The target, a DinB family protein from Actinomycetes: MDTDALRQAYEALLDAAATMAGQPTAPPPGEWDADEILAHLALVDAATLALGYAIAAGSLASYDNRVSQDCSTLRRTIDRAGGNAGLRDRIRRQGDALCTLAGHVLRPVELDTPVPTLLVSGDTVLVDQPVPMRDIVTGLATDHLPRHTAQLLALAA

The starting design, a 63-residue minibinder: MTPDEVLDFLLSGPSPEETADFARRNPQYAAPVTEFLAQGLGDGDPDEEDIEEFRRRLRNLRI

A model of the two together, with the target as the first chain:
């Protein structure tokens, strides 16, 4: 599939994240700080790559975004990466890999594979249905990455 | 391919092309490989505890 929009969305996110490096943030109560947002994105990227490889293997694959929102998992991800710079490096590597995988490594029939998908935000279920792998990747480019890029920029006071 | 060889492959930092080719040729390992990658262990520096837990899971696949 065409990955130009996905690549551009990653570039915009990583540029925004770099402006936050070394700066303390004061998120609204109950919301993520900059490092937690980056850790969430890194976990989403890793899970999306794993979906692609499972599909390539002909294996059953499903996506559930609740693990990528777990506070202890986010903190462990931040600590393992070493903060903003390490998280940006991981997201860059995973983003490049995802653009390659969706761009030409997965076959068209593999990209059309329906993935049972659960997306929640707080207590609200946003998606609870099969979603083609192609549309999961498109959703990262057109919705997920732009939304979290805006969230990061809003923290820059 | 043995569980230790699967782990050595994953820790070698394979390209997306190499990883997809591996997954296509070794579907019996797809579930544990995707779990390893979903935890970000292929893109970080996993500690020895994570490596040993994953090794145990690979060895138990045929039970």

The site is a mostly helical surface where target Y53 lies among the small side chains of A50, A54, A56 and A57. Binder helix 2 sets T19 and A20 against Y53, and binder helix 3 adds T34 and L37. At one edge, binder P16 rests on target A97 and T100, while binder R24 pairs with target E110. At the other, binder D43 and D50 meet an arginine-rich stretch that includes target R80 and R90. All structures here are computer models, and each effect on binding is predicted from them, not measured.

The first candidate, A23V, outperforms the starting design in silico. In binder helix 2, alanine reaches only target A57, whereas valine also touches Y53. Its extra methyl groups probably fill space beside the aromatic ring. Although a hydrogen bond to target R93 and a salt bridge to R76 disappear elsewhere, this becomes the running best.

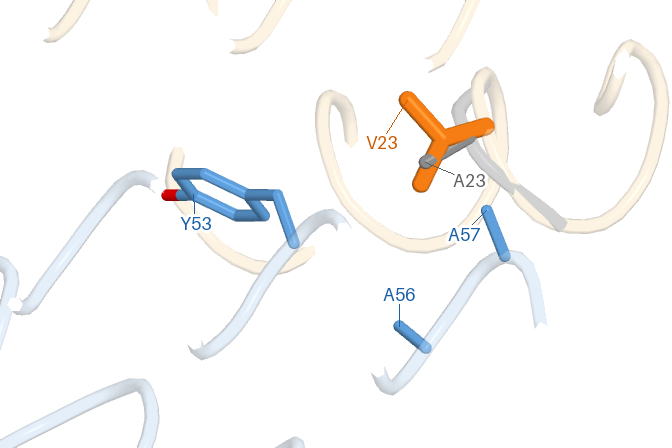
A23V beside target Y53, A56 and A57, with the old side chain in gray, the new one in orange and target residues in blue. Only one of the repeated predictions is pictured each time, with dashes for its possible hydrogen bonds; a bond that most other predictions lack is treated as absent in the text.

V23I+R24P+D43R underperforms the running best by a wide margin, and the binder cannot be placed reliably. Proline removes the salt bridge from binder R24 to target E110 and its hydrogen bond to the V105 backbone, and may distort helix 2. D43R also puts a positive charge in the loop facing target R90. Any of the edits could contribute.

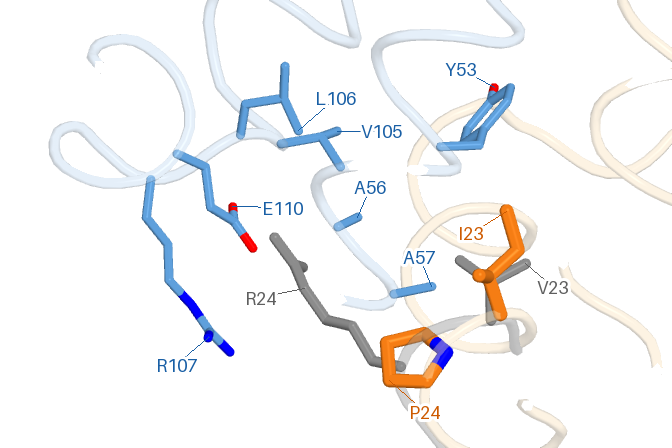
R24P and V23I overlaid on the earlier pose, near target Y53, A57, V105 and E110.

P16W on its own underperforms badly, leaving no dependable pose. The compact proline in binder helix 2 fits against target A97 and T100, and that spot likely has no room for an indole ring.

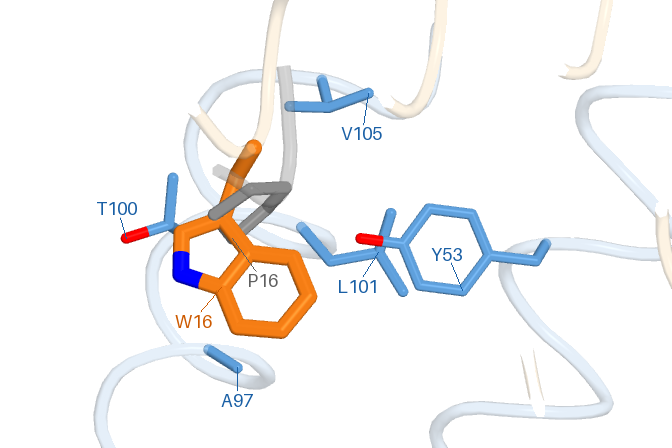
P16W with target A97, T100 and L101.

With V23I+G40F+P46D, the design again underperforms heavily. Isoleucine keeps valine's contacts with target Y53 and A57, neither new loop residue holds a contact, and binder T34 loses target A54. These small changes do not explain so large a drop, though replacing the flexible glycine may strain the loop.

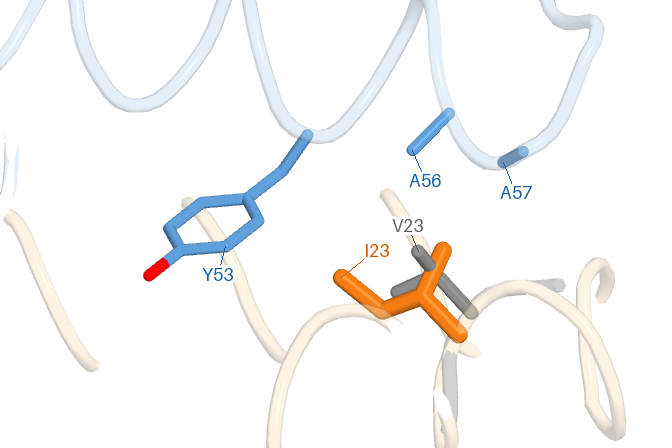
V23I next to target Y53, A56 and A57.

T19S+V23A+R24H+A38S strongly underperforms in silico. The binder adopts a different pose, in which none of the edited residues stays in touch with the target. Shrinking binder positions 19 and 23 removes carbon that covered target Y53, and histidine lacks arginine's reach and dependable charge for target E110. Together these losses plausibly unseat helix 2.

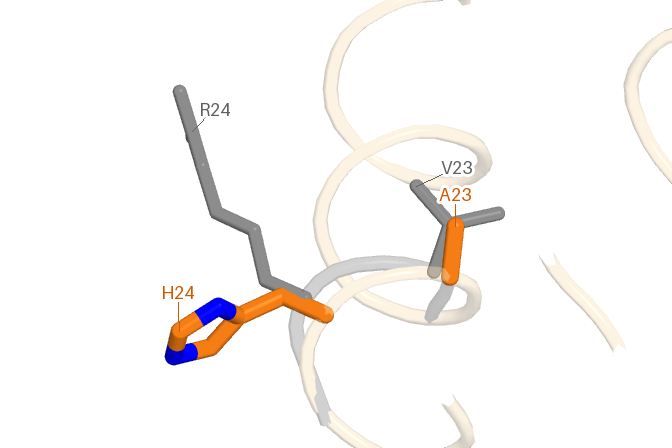
R24H and V23A, with the old binder overlaid on the new pose.

T19I+T34A+Q39Y+D47T comes out about level with the running best. Binder I19 lies on target Y53 as threonine did, and Y39 makes a backbone hydrogen bond with target R80. Binder A34 gives up most of threonine's packing, but its helix 3 neighbors P27, V33 and L37 gain contacts with target A57, Y53 and L49, respectively. Gains and losses may cancel, and the edits are not kept.

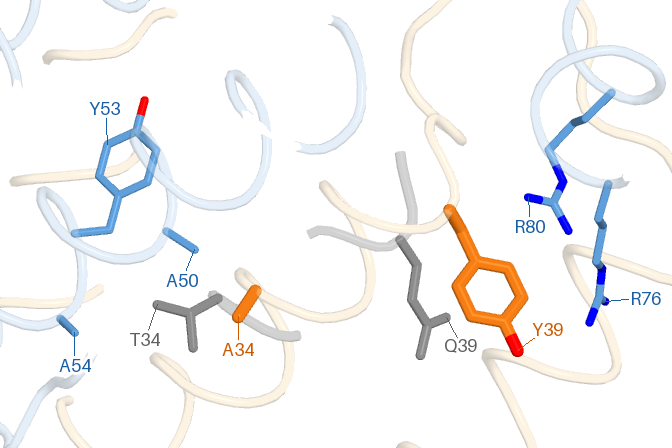
T34A and Q39Y with target A50, Y53, A54 and R80.

Next, T34A+D43A+D50E outperforms the running best in silico. Binder A43 stays against target R90 while letting go of Q94, and E50 in binder helix 4 preserves the salt bridge to target R80. Binder A34 only grazes target A50, yet P27 and L37 again pick up target A57 and L49, and binder P16 adds target L101. The recurrence suggests that a smaller residue 34 lets helix 3 settle closer, although no single edit can be credited with the improvement. All three carry forward.

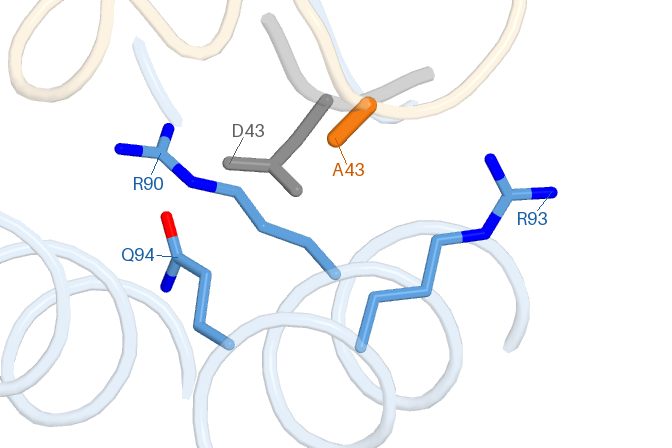
D43A beside target R90, R93 and Q94.

P16Y+E17N+V33T+L37M underperforms severely and yields no trustworthy pose. Tyrosine puts another large ring at binder position 16, echoing P16W. The candidate also replaces binder L37, which lies across target L49, A50 and Y53, and binder E17, which hydrogen bonds to target H104, so crowding at 16 is only one possible cause.

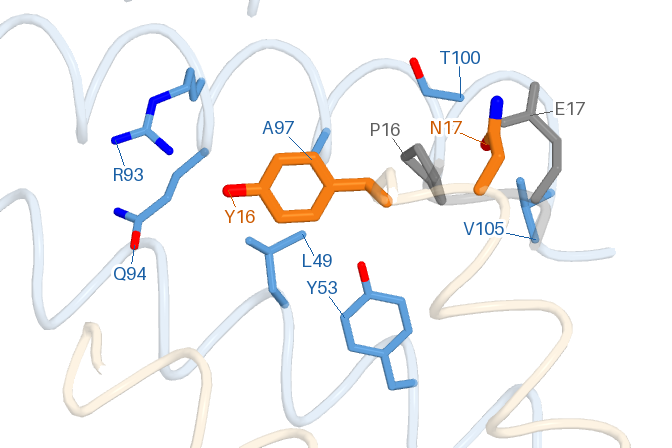
P16Y and E17N with target Y53, A97, T100 and V105.

The combination E17K+P27A+A38V+E50G outperforms the running best. In binder helix 3, V38 retains the backbone hydrogen bond with target R90 and adds nonpolar contact with A46, whose small side chain leaves room for a branched partner. G50 abandons the salt bridge to target R80, but binder D47 takes it over. K17 loses the hydrogen bond to target H104, and A27 only brushes target A57 and S59. The valine packing is an appealing explanation, but it is not tested alone. All four edits join the running best.

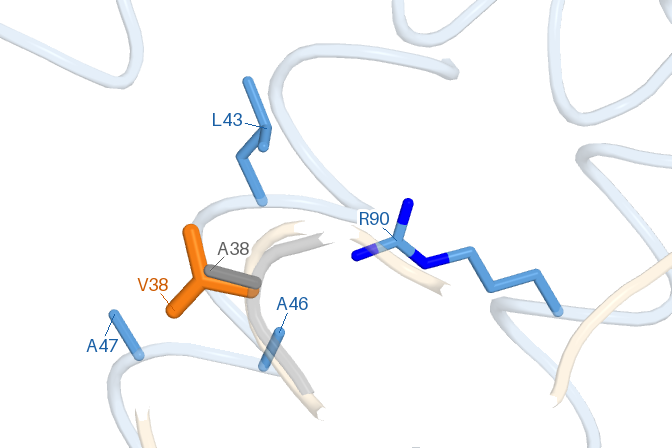
A38V among target L43, A46, A47 and R90.

A20K+V23T+R24Q+A43L greatly underperforms in silico, with no reliable placement of the binder. Lysine brings bulk and charge to where binder A20 sits on target Y53, and threonine puts a hydroxyl into the nonpolar contact made by V23. Glutamine cannot replace the salt bridge to target E110. These helix 2 changes look unfavorable, though the larger loop residue facing target R90 may matter too.

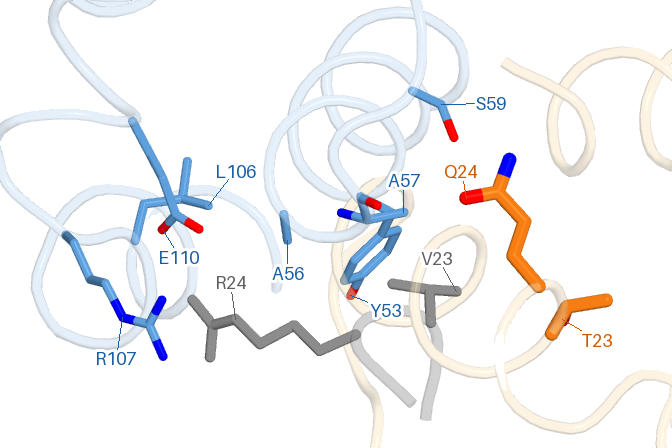
R24Q and V23T overlaid on the earlier pose, near target Y53, A57, R107 and E110.

V23Q+A30V+V33L+A34I also underperforms by a long way. The pose changes: binder V30 now meets target A46, R90 and Q94, I34 meets target R93 and Q94, and L33 lies on target A50 and Y53. Binder Q23 has left Y53 and A57. A bulkier helix 3 face and a polar residue 23 may be incompatible with the earlier fit, and the new contacts evidently do not compensate.

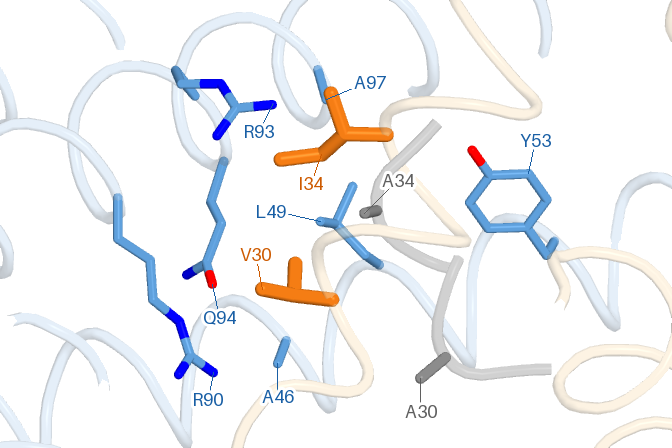
A30V and A34I with target A46, R90, R93 and Q94, the old binder overlaid on the new pose.

A27P+G50E+N60S roughly ties the running best. Proline regains target A57, and binder S60, like the asparagine before it, makes no lasting contact. Binder E50 recovers the salt bridge to target R80 as D47 loses it, which suggests that either acidic residue can serve. The running best stays as it is.

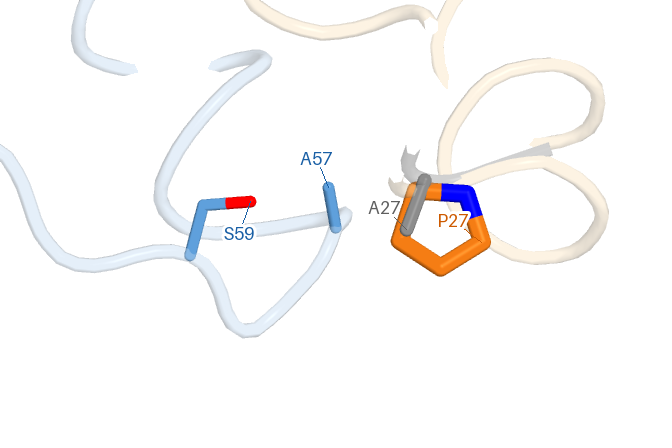
A27P near target A57 and S59.

The single edit G40A underperforms sharply in silico. This loop residue hardly meets the target, skimming R90 as glycine and R93 as alanine. The larger changes are remote: binder P16, V23 and L37 lose target L101, Y53 and L49, respectively, while contacts appear at target V105, R107 and A50. Glycine may allow a backbone shape that seats both helices, which would also fit the result of the candidate containing G40F.

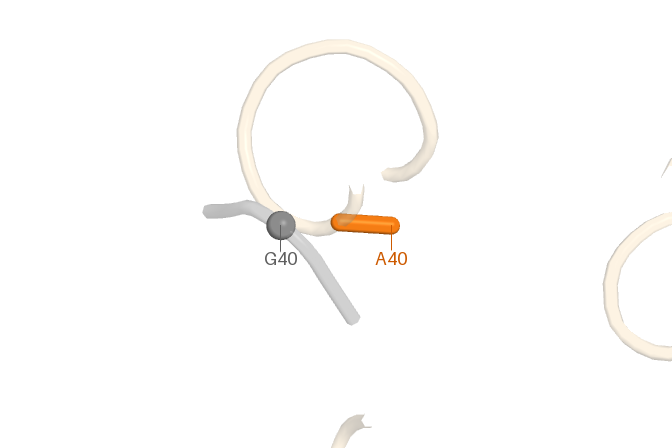
G40A, with the old binder overlaid on the new pose.

For K17G+L37P+D47E, the result is a large underperformance with no credible pose. Proline removes the leucine that covers target L49 and Y53, and it lacks the amide hydrogen that binder helix 3 would use. That is the likeliest cause, but glycine may also loosen helix 2, and D47E lengthens the partner of target R80.

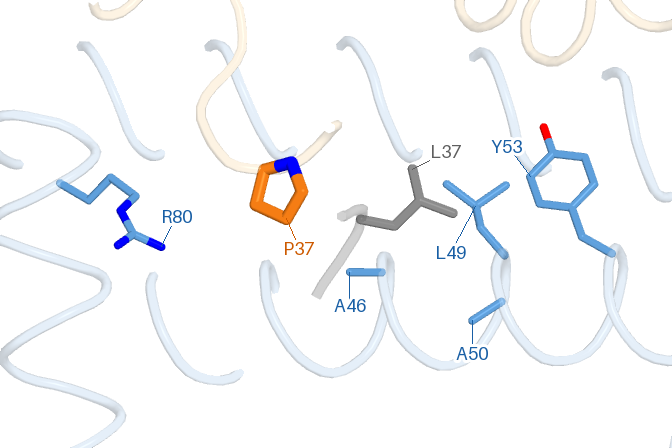
L37P overlaid on the earlier pose, near target L49, A50 and Y53.

Tried alone, A27P performs about on par with the running best. Proline turns a glancing contact with target A57 into fuller packing, apparently with little effect on predicted binding. Alanine is retained.

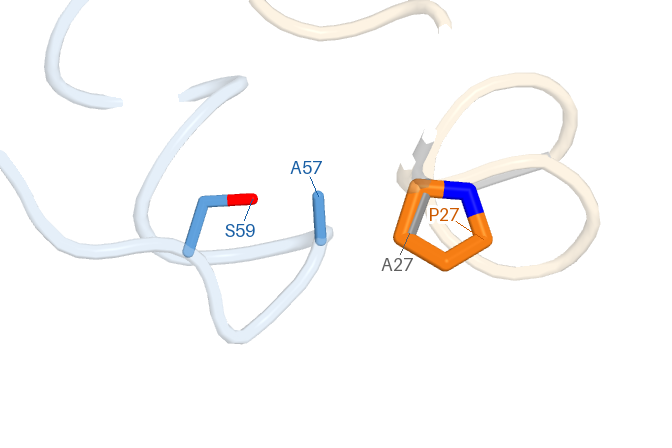
A27P with target A57 and S59.

R24W+L37M+V38W+D45W underperforms drastically, and the binder's position is left uncertain. Tryptophan at binder position 24 cannot form the salt bridge with target E110, and at 38 it is probably too large for the space by target A46. The effects of M37, and of W45 at a loop position that had no stable contact, cannot be separated from these.

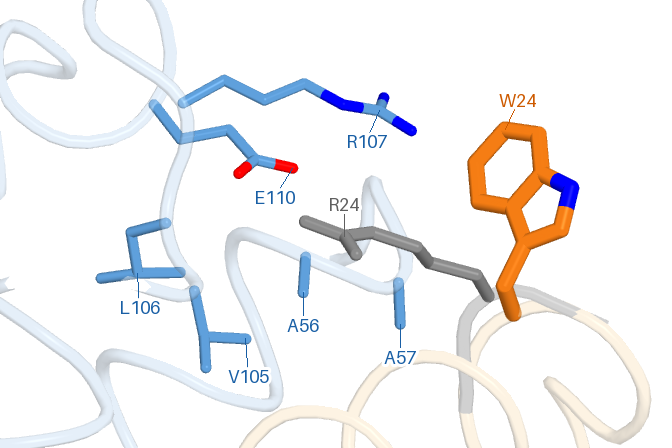
R24W overlaid on the earlier pose, near target A56, V105, R107 and E110.

The best design overall is E17K+A23V+P27A+T34A+A38V+D43A+D50G relative to the start, which it far outperforms in silico, with a confidently modelled interface.

Its sequence: MTPDEVLDFLLSGPSPKETADFVRRNAQYAAPVAEFLVQGLGAGDPDEEGIEEFRRRLRNLRI

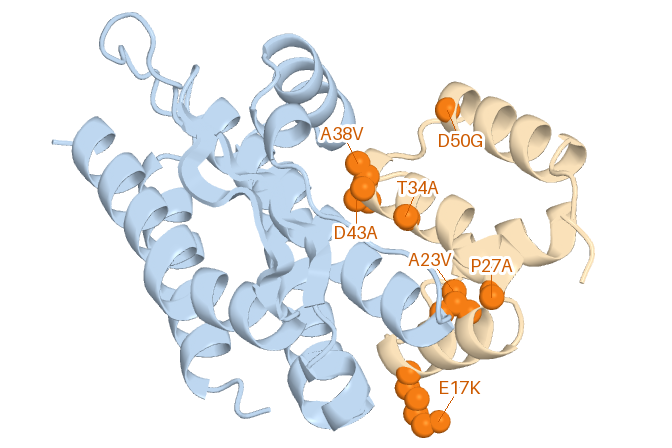
The whole final complex, with the target in pale blue, the binder in pale orange and side chains that differ from the start as orange spheres.

The predictions favor a binder that surrounds target Y53 with compact, largely nonpolar side chains: T19, A20 and V23 from helix 2, and L37 from helix 3, which also covers target L49. Valine at 23 is the one improvement isolated by a single edit. Around this center, they favor a compact P16 against target A97, T100 and L101, and the best design has a small residue at 34, valine at 38 on target A46, and alanine at 43 on target R90.

At the edges, the favored designs keep binder R24 for target E110 and the V105 backbone, an acidic residue at binder position 47 or 50 for target R80, and backbone hydrogen bonds from helix 3 to target R90. Binder position 27 accepts alanine or proline. The predictions argue most directly against a large ring at 16 and against replacing G40. On the weaker evidence of combined edits, they also disfavor proline at 24 or 37, other replacements of R24, polar or charged residues at 20 and 23, and heavy added bulk along the contact face of helix 3.